# Substitutions at the interface between a nanobody and Cmr5

## The starting design

The starting design was a 115-residue nanobody modelled against the type III-B CRISPR module-associated protein Cmr5, from unclassified Candidatus Bathyarchaeota. Its three binding loops, CDR1 to CDR3, rested on a surface where both ends of the target chain met the end of an internal helix. Everything said here about binding, structures and outcomes alike, comes from computational prediction rather than measurement.

Target sequence: MKVEELLRDRGLAGFGDSLVNFLYSLAATRRYGRPMGLKVGNKALAEAVRRSKLRELLPRRVDRKTMGDYAEALIAYAWLRGFVTTDSCVEILAGDIDNPIDAFTNLLKTVMEALKGYEGEDC

Starting nanobody sequence: QLQLVESGGGLVQAGGSMRLSCAASRNSDIVEMGWHRQAPGKQRELVAKIDVGFPRYADSVKGRFTISRDNTKNTVYLQMNSLKVEDTAVYYCAAREANGRPAYWGQGTQVTVSS

Modelled complex:
């Protein structure tokens, strides 16, 4: 099964939407020392998809919302597989908490590197 | 620590059906379960697996084999229909835990398809 088939799964993207907003909110709460609820928008996620080079792995005619869904699904897959943890994701996001494009660009790069290592582990 | 117990193999005529089962000794942290097979003189190959709920199949078995998982029993099943002589192999159950650790393998079960 190709990566893009996995990333088109609506259940994974929906779970990923909840996960990503939780991670972002947790990162902000820890960084600022007070409870914060945040949501990352499709515009910021779509830009992170482009800057991380994830866009190069996706189908051509993909709109901004769909790019955001793919980012969320990829992060969710890596998290469910244990390739990244809640704490490692929060640390990355907190490092650029005031710039969600940079924060999620870095998270996507980390996720992509972790998945690359997995694909090379089994023959 | 994690143990996989296969059952259901044996001898079957071409065109027939067979169901394999694999039970894991515990349920927590298992994110991938499935089946590989190795025919004499060939490399072990993926047959089917469930990866965080997503079934995947080798091209050679698509439409004939169905993988399913009973999460309440920590068991994976392989329903093999329209069996061919080239499906003859030792079938190995495999499972992976979270965090990219190497797979756990069962001892294998022989499936023999006679013409």
């Amino acid at each position: 099964m190709k990566v893009e088939e996995l990333l088109r799964d609506r259940g994974l993207a929906g779970f990923g939407d909840s996960l990503v907003n939780f991670l972002y909110s947790l990162a902000a709460t820890r960084r600022y020392g007070r409870p914060m609820g945040l949501k990352v928008g499709n515009k910021a996620l779509a830009e992170a998809v482009r800057r991380s080079k994830l866009r190069e792995l996706l189908p051509r005619r993909v709109d901004r919302k769909t790019m955001g869904d793919y980012a969320e699904a990829l992060i969710a897959y890596a998290w469910l597989r244990g390739f990244v943890t809640t704490d490692s994701c929060v640390e990355i996001l907190a490092g650029d908490i005031d710039n969600p494009i940079d924060a999620f660009t870095n998270l996507l790069k980390t996720v992509m590197e972790a998945l690359k290592g997995y694909e090379g582990e089994d023959c | 620590q994690l143990q996989l117990v296969e059952s259901g193999g044996g001898l079957v005529q071409a065109g027939g059906s067979m169901r394999l089962s694999c039970a894991a000794s515990r349920n927590s942290d298992i994110v991938e379960m499935g089946w590989h097979r190795q025919a004499p003189g060939k490399q072990r190959e993926l047959v089917a697996k469930i990866d965080v709920g997503f079934p995947r199949y080798a091209d050679s078995v698509k439409g004939r084999f169905t993988i399913s998982r009973d999460n309440t029993k920590n068991t994976v099943y392989l329903q093999m229909n329209s069996l061919k002589v080239e499906d003859t192999a030792v079938y190995y159950c495999a499972a992976r835990e979270a965090n990219g650790r190497p797979a756990y393998w069962g001892q294998g079960t022989q499936v023999t398809v006679s013409s």

Residues are numbered sequentially along each chain, without an antibody numbering scheme. Target Arg81 lay in the middle of the site, where it formed salt bridges with binder Glu32 and Asp51, touched binder Val31 and Val52, and shared a backbone hydrogen bond with binder Asn99. Asp51 and Val52 also met target Tyr77. On one flank, binder Phe54 and Arg56 lay against the target's N-terminal segment, and on the other, binder Arg96 paired with target Glu121. Each variant was made from, and compared with, the best design up to that point, called the working design.

## CDR3 at the helix end and CDR2 at the N-terminal segment

The substitution A98R replaced a CDR3 alanine that only grazed target Leu80, Arg81 and Gly82. The variant was expected to be a stronger binder and became the working design. Arg98 lay against Arg81 and Gly82 and formed a hydrogen bond to the backbone of target Trp79. Helix ends expose carbonyl oxygens, which probably suited a long, positively charged side chain.

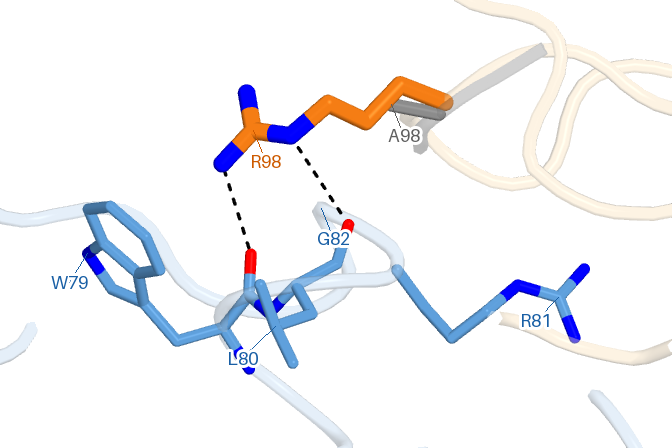
A98R beside target Trp79, Leu80, Arg81 and Gly82, with the old side chain in gray, the new one in orange and target residues in blue. Throughout, dashed lines are the polar contacts of just the one model drawn; the text goes by what most predictions agree on, which may be fewer bonds.

N99L altered the neighbouring asparagine, whose backbone was hydrogen-bonded to that of target Arg81. By the model, this variant was far less likely to bind, and it was set aside. It could not be placed reliably on the target, so no contacts were available to explain the loss.

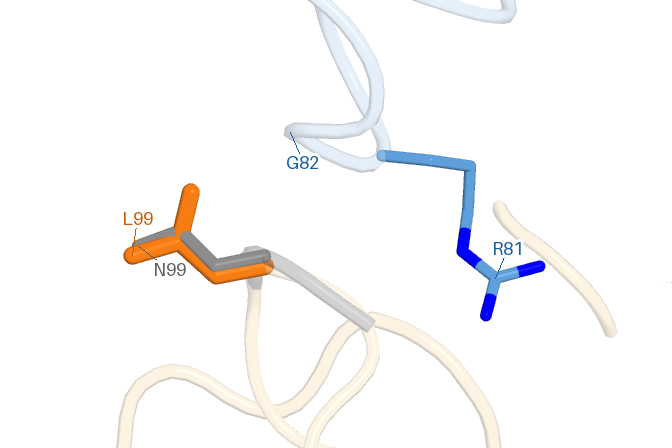
N99L with target Arg81 and Gly82.

In CDR2, F54I exchanged a phenylalanine that rested on target Met1, Leu6, Asp9 and Leu12. The prediction was for a stronger binder, and Ile54 was carried forward. It retained these contacts except the one with Met1, which suggested that a compact, branched hydrophobic group fitted the patch better than an aromatic ring.

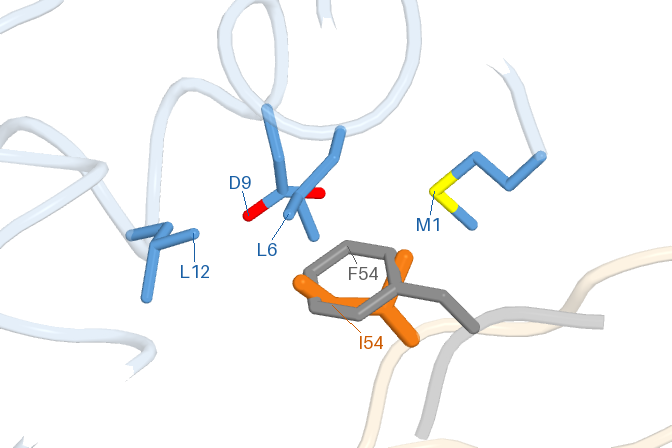
F54I among target Met1, Leu6, Asp9 and Leu12.

N99L was then made in the Ile54 background, where Asn99 still held its backbone bond to target Arg81. The variant was expected to bind more weakly and was not kept. This time the complex could be modelled, and Leu99 preserved the bond while pressing against target Gly82. A bulky side chain may have crowded the close approach of the two backbones.

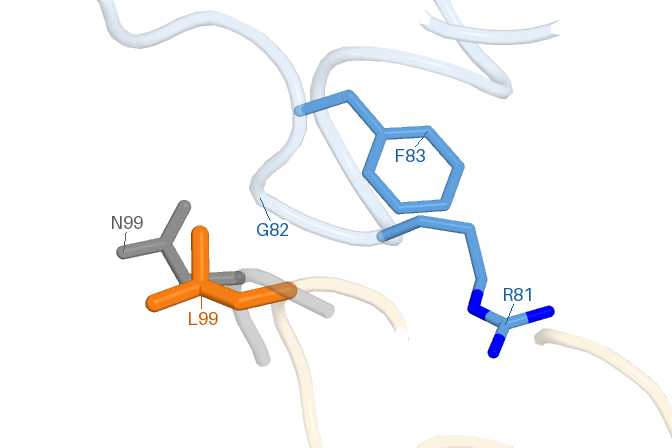
N99L near target Arg81, Gly82 and Phe83.

## Around target Arg81 and the C-terminal tail

R96E reversed the charge of a CDR3 arginine that, in the working design, leaned on target Tyr118. A much weaker binder was predicted, so Arg96 stayed. Glu96 formed a salt bridge with target Arg81 and a hydrogen bond to Tyr118, while binder Glu32 lost its own bond to Tyr118 and binder Asp51 gained contact with target Met1. The new pairing looked favorable, but another acid near target Glu121 and Asp122 may have cost more than it returned.

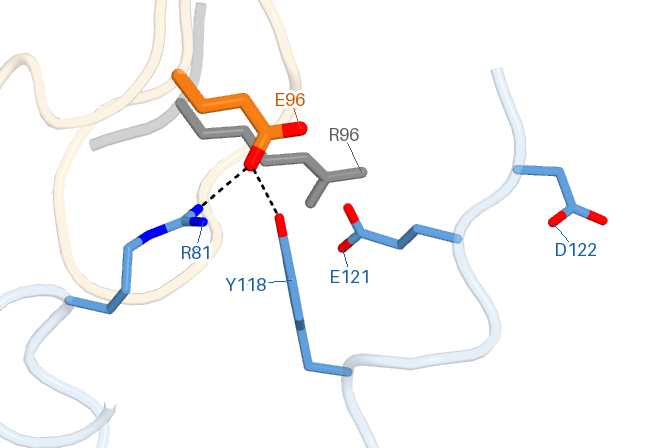
R96E with target Arg81, Tyr118, Glu121 and Asp122.

E32V+N99G changed two loops together. Glu32 had paired with target Arg81 and bonded to Tyr118, while sitting near the like charge of target Asp122; Asn99 supplied the backbone bond to Arg81. The model rated this variant more likely to bind, and both substitutions were adopted. Val32 touched target Arg81 and Cys123, Gly99 kept the backbone bond, and binder Arg96 came against target Glu121. Relief of repulsion near the acidic tail and greater backbone freedom at position 99 were both plausible causes, which this variant could not separate.

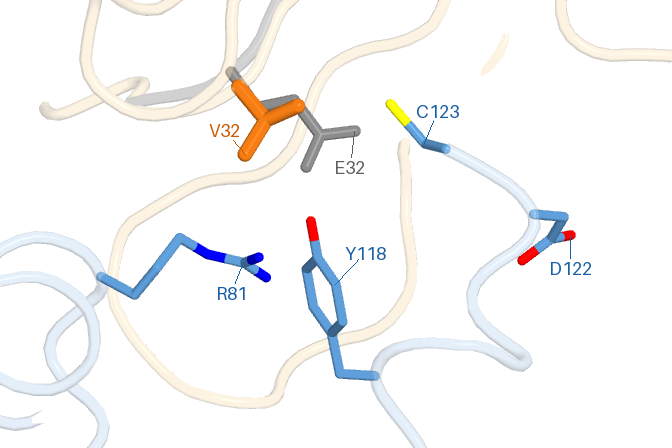
E32V beside target Arg81, Tyr118, Asp122 and Cys123.

A103S added a hydroxyl to a CDR3 alanine in marginal contact with target Cys123. The result was expected to be a weaker binder and was dropped. Ser103 made no consistent target contact, and binder Ile54 lost touch with target Leu6. These small shifts did not clearly explain the outcome.

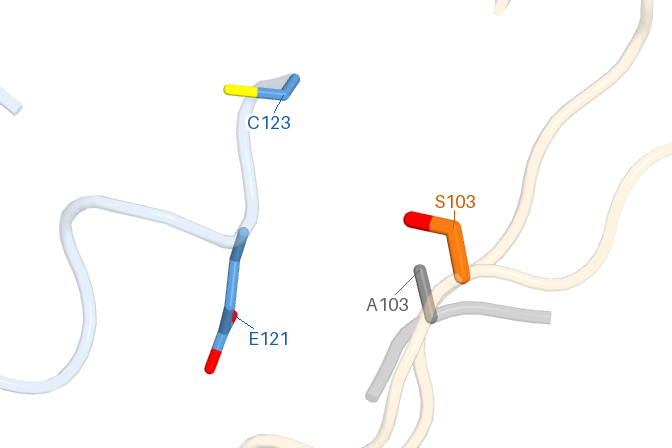
A103S with target Glu121 and Cys123.

E97Q neutralized a CDR3 glutamate that only brushed target Arg81. Predicted binding was about the same, and the working design kept Glu97. Gln97 was equally peripheral, suggesting that this charge mattered little. Binder Ile54 again lost contact with target Leu6, so that loss alone was unlikely to account for the A103S result.

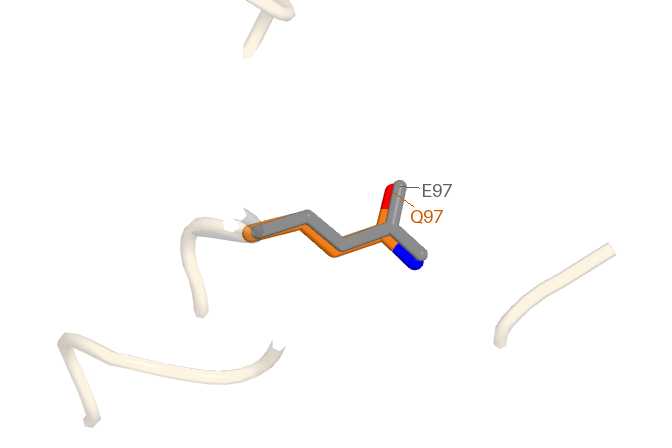
E97Q, with no target residue near enough to be drawn.

## CDR2 and CDR1 against the helices

V52Y+R98L replaced a valine seated on target Tyr77, Leu80 and Arg81, together with the arginine lying on target Arg81 and Gly82. The pair made binding far less likely, by the model, and was discarded. No dependable arrangement of the complex emerged. Tyrosine may have been too large for the valine's space, and leucine could offer no polar group to the helix end, but neither change was tested alone.

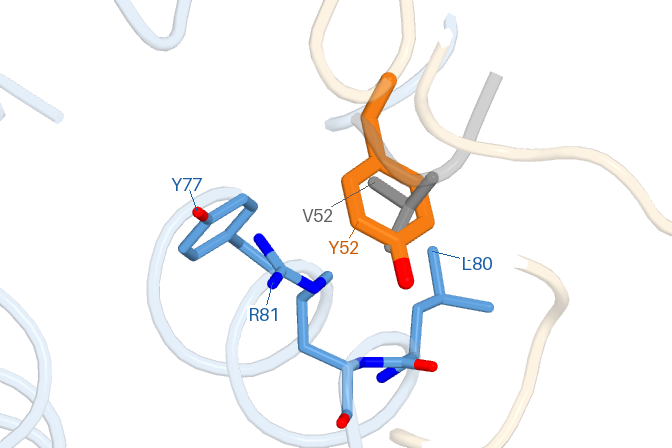
V52Y with target Tyr77, Leu80 and Arg81.

D51I+R56W exchanged two charged CDR2 residues. Asp51 had hydrogen-bonded to target Tyr77 and Tyr118 and paired with Arg81, while Arg56 touched target Met1 and Leu6 and paired with Glu5. This variant was expected to be a far weaker binder and was not carried forward. The model found no convincing placement for it. Loss of the aspartate's polar network was a reasonable explanation, although the bulk of tryptophan could also have contributed.

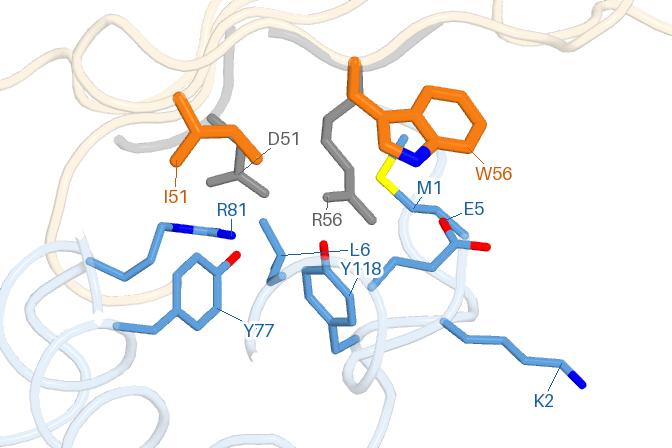
D51I+R56W laid onto the earlier design's pose, with target residues including Met1, Glu5, Tyr77, Arg81 and Tyr118.

In CDR1, V32A shortened the valine that lay against target Arg81 and Cys123. Weaker binding was predicted, and Val32 remained. Alanine had no lasting contact with the target, which implied that valine contributed useful packing beyond simply lacking a negative charge.

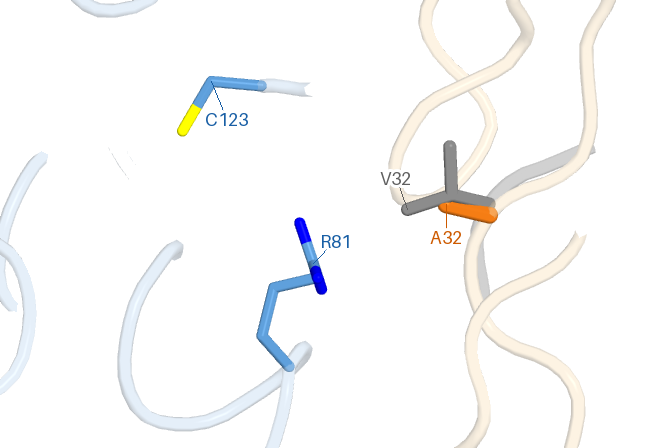
V32A near target Arg81 and Cys123.

## The stem and tip of CDR3

R96E+G99V altered an arginine that now formed salt bridges with target Glu121 and Asp122 and touched Cys123, despite the nearby positive charge of target Arg81. It also replaced the glycine bonded to the Arg81 backbone. By the model, the variant was much less likely to bind, and neither change was kept. Glu96 paired with Arg81 and bonded to target Tyr118 but lay close to Glu121, while Val99 held the backbone bond and met target Gly82. Because R96E had been strongly unfavorable alone, charge repulsion may have sufficed, leaving the valine's share unknown.

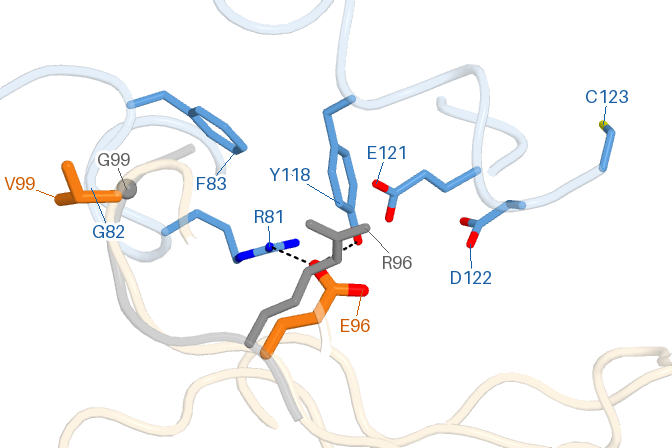
R96E+G99V with target residues including Arg81, Gly82, Tyr118, Glu121 and Asp122.

A94F+P102S changed both sides of the CDR3 stem, where Ala94 touched target Cys123 and Pro102 had no regular target partner. The variant was expected to be a stronger binder and became the working design. Neither new residue made a persistent target contact. Elsewhere, binder Leu46 reached target Asp122, binder Arg96 bonded to the backbone of target Glu121, and the backbone of binder Gly100 bonded to target Arg81. Arg81 in turn lost its salt bridge with binder Asp51 and its contact with binder Arg98. The benefit was probably indirect, through a reseating of the loop, and could not be assigned to either substitution.

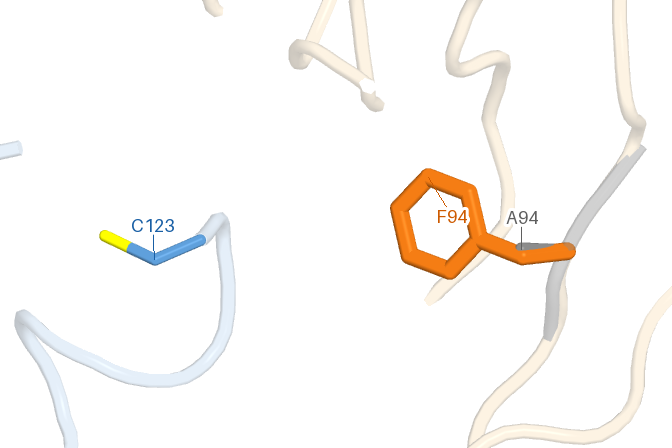
A94F with target Cys123.

## Loop contacts across the site

V31P placed proline at a CDR1 position where valine rested on target Arg81. The variant was about as likely to bind, by the model, and was not adopted. Pro31 made the same contact, so either small nonpolar residue appeared adequate. Binder His36 traded its hydrogen bond to the backbone of target Asp122 for simple packing, and binder Arg98 gained a bond to the backbone of target Trp79.

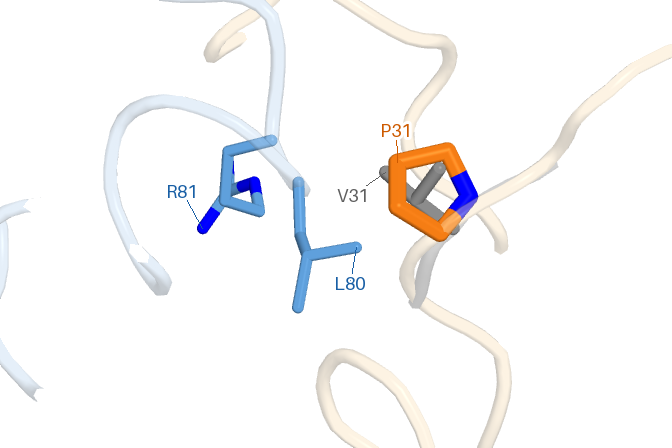
V31P beside target Leu80 and Arg81.

R101H replaced a CDR3 arginine that lay on target Phe83, bonded to the backbones of target Ala114 and Lys116, and paired with Glu121. Expected binding was essentially unchanged, so Arg101 was retained. His101 kept the Phe83 and Ala114 interactions, touched target Leu115 and Gly117, and hydrogen-bonded to Glu121. These contacts may have compensated for those lost.

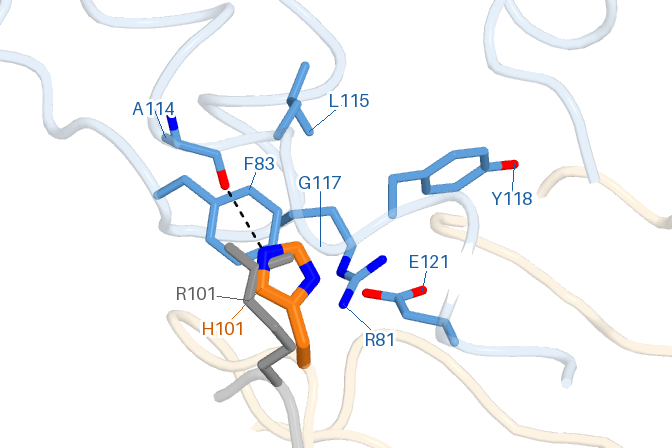
R101H among target residues including Phe83, Ala114, Leu115, Gly117 and Glu121.

R56S shortened the CDR2 arginine that touched target Met1 and formed a salt bridge with target Glu5. The prediction showed neither a stronger nor a weaker binder, and the working design stood. Ser56 still reached Met1. The salt bridge apparently added little, as is common for ion pairs exposed to water.

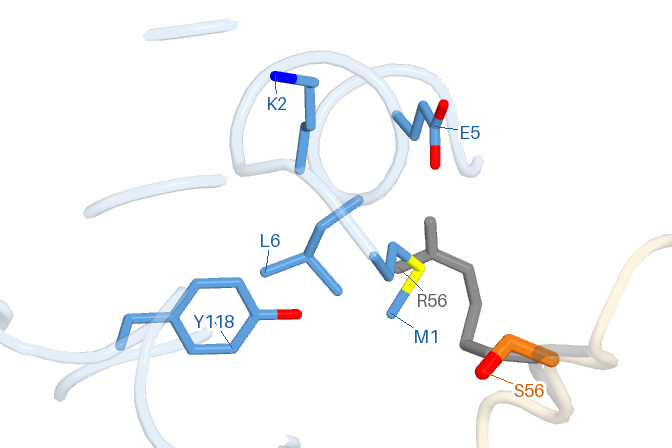
R56S with target Met1, Lys2, Glu5, Leu6 and Tyr118.

G99Y introduced an aromatic ring at the glycine that shared a backbone bond with target Arg81. The model judged it less likely to bind, and Gly99 was kept. Tyr99 maintained the bond and lay against target Gly82. Binder Asp51 regained its salt bridge with Arg81, and binder Arg98 bonded to the backbone of target Trp79. As with leucine, added contacts brought no benefit, suggesting that bulk here strained the loop.

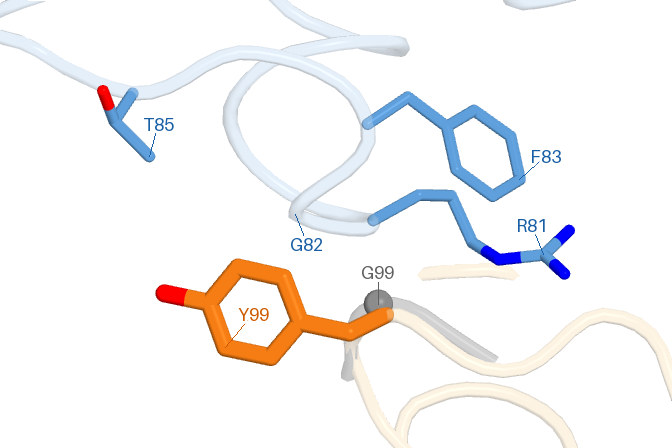
G99Y near target Arg81, Gly82, Phe83 and Thr85.

R101K conserved the charge of the arginine that engaged target Phe83, Ala114, Lys116 and Glu121. It was expected to bind about equally well and was not taken forward. Lys101 kept the Phe83 contact and both backbone bonds without the Glu121 salt bridge, again suggesting that this ion pair was dispensable.

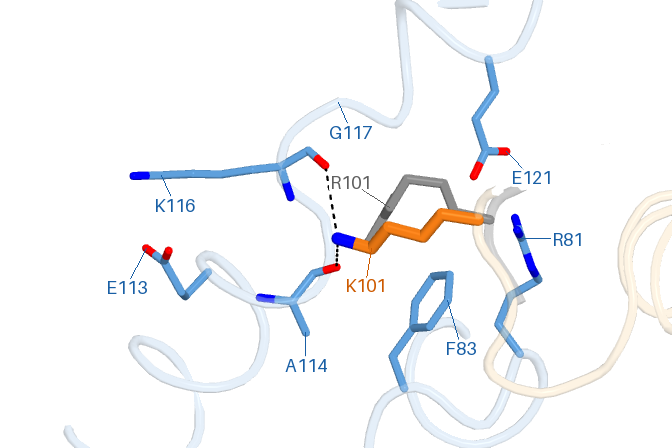
R101K with target residues including Phe83, Ala114, Lys116 and Glu121.

R98K made the same exchange at an arginine that now bonded to the backbone of target Leu80 and touched target Gly82. The modelled likelihood of binding hardly moved, and Arg98 stayed. Lys98 retained only the Gly82 contact, while binder Arg56 switched from a salt bridge with target Glu5 to a bond with its backbone. Length and positive charge at position 98 may have mattered more than a particular hydrogen bond.

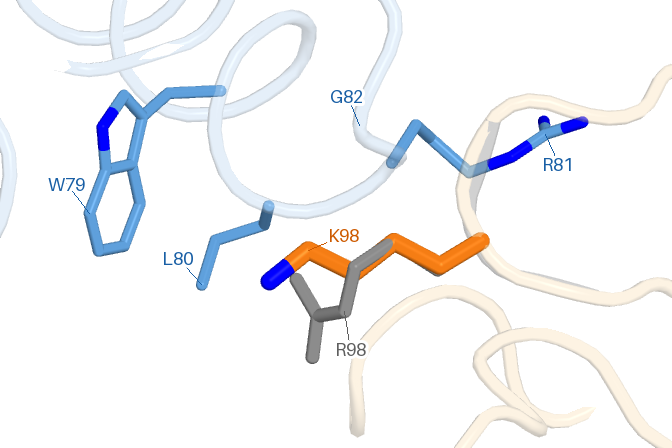
R98K beside target Trp79, Leu80, Arg81 and Gly82.

## The interface as a whole

The best design overall carried E32V+F54I+A94F+A98R+N99G+P102S. It was expected to be a far stronger binder than the starting design, and its interface was predicted with confidence.

Final nanobody sequence: QLQLVESGGGLVQAGGSMRLSCAASRNSDIVVMGWHRQAPGKQRELVAKIDVGIPRYADSVKGRFTISRDNTKNTVYLQMNSLKVEDTAVYYCFARERGGRSAYWGQGTQVTVSS

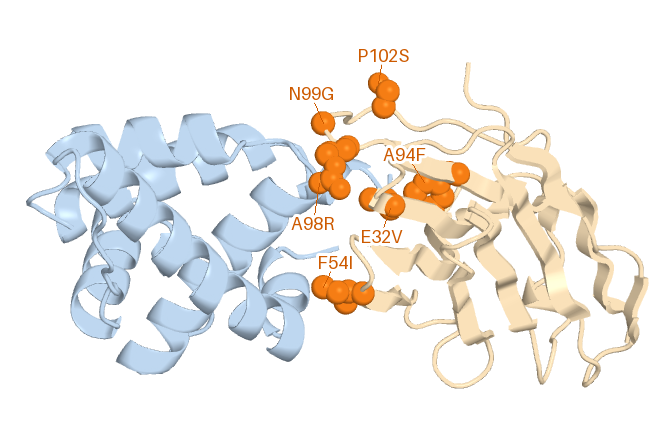
The final complex, with the target in pale blue, the binder in pale orange and the side chains that differ from the start as orange spheres.

The predictions favored a binder that surrounded target Arg81 with compact nonpolar side chains at positions 31, 32 and 52 and with backbone hydrogen bonds from Gly99 and Gly100. Binder Asp51 supplied a polar partner for target Tyr77, although neither it nor Val52 was varied alone. The target's N-terminal patch preferred isoleucine to phenylalanine at binder position 54, and the helix end suited a long basic residue at 98. The acidic tail was met by binder Arg96 and Lys49, supported by framework His36 and Leu46. Binder position 101 accepted arginine, lysine or histidine, each able to lie on target Phe83 and bond to the nearby backbone, while positions 31, 56 and 97 tolerated the single changes tried. In the CDR3 stem, Phe94 and Ser102 were favored as a pair.

The binder changes to avoid, by the same predictions, were an acid at 96, a bulky side chain at 99, alanine at 32, serine at 103, and the combinations V52Y+R98L and D51I+R56W.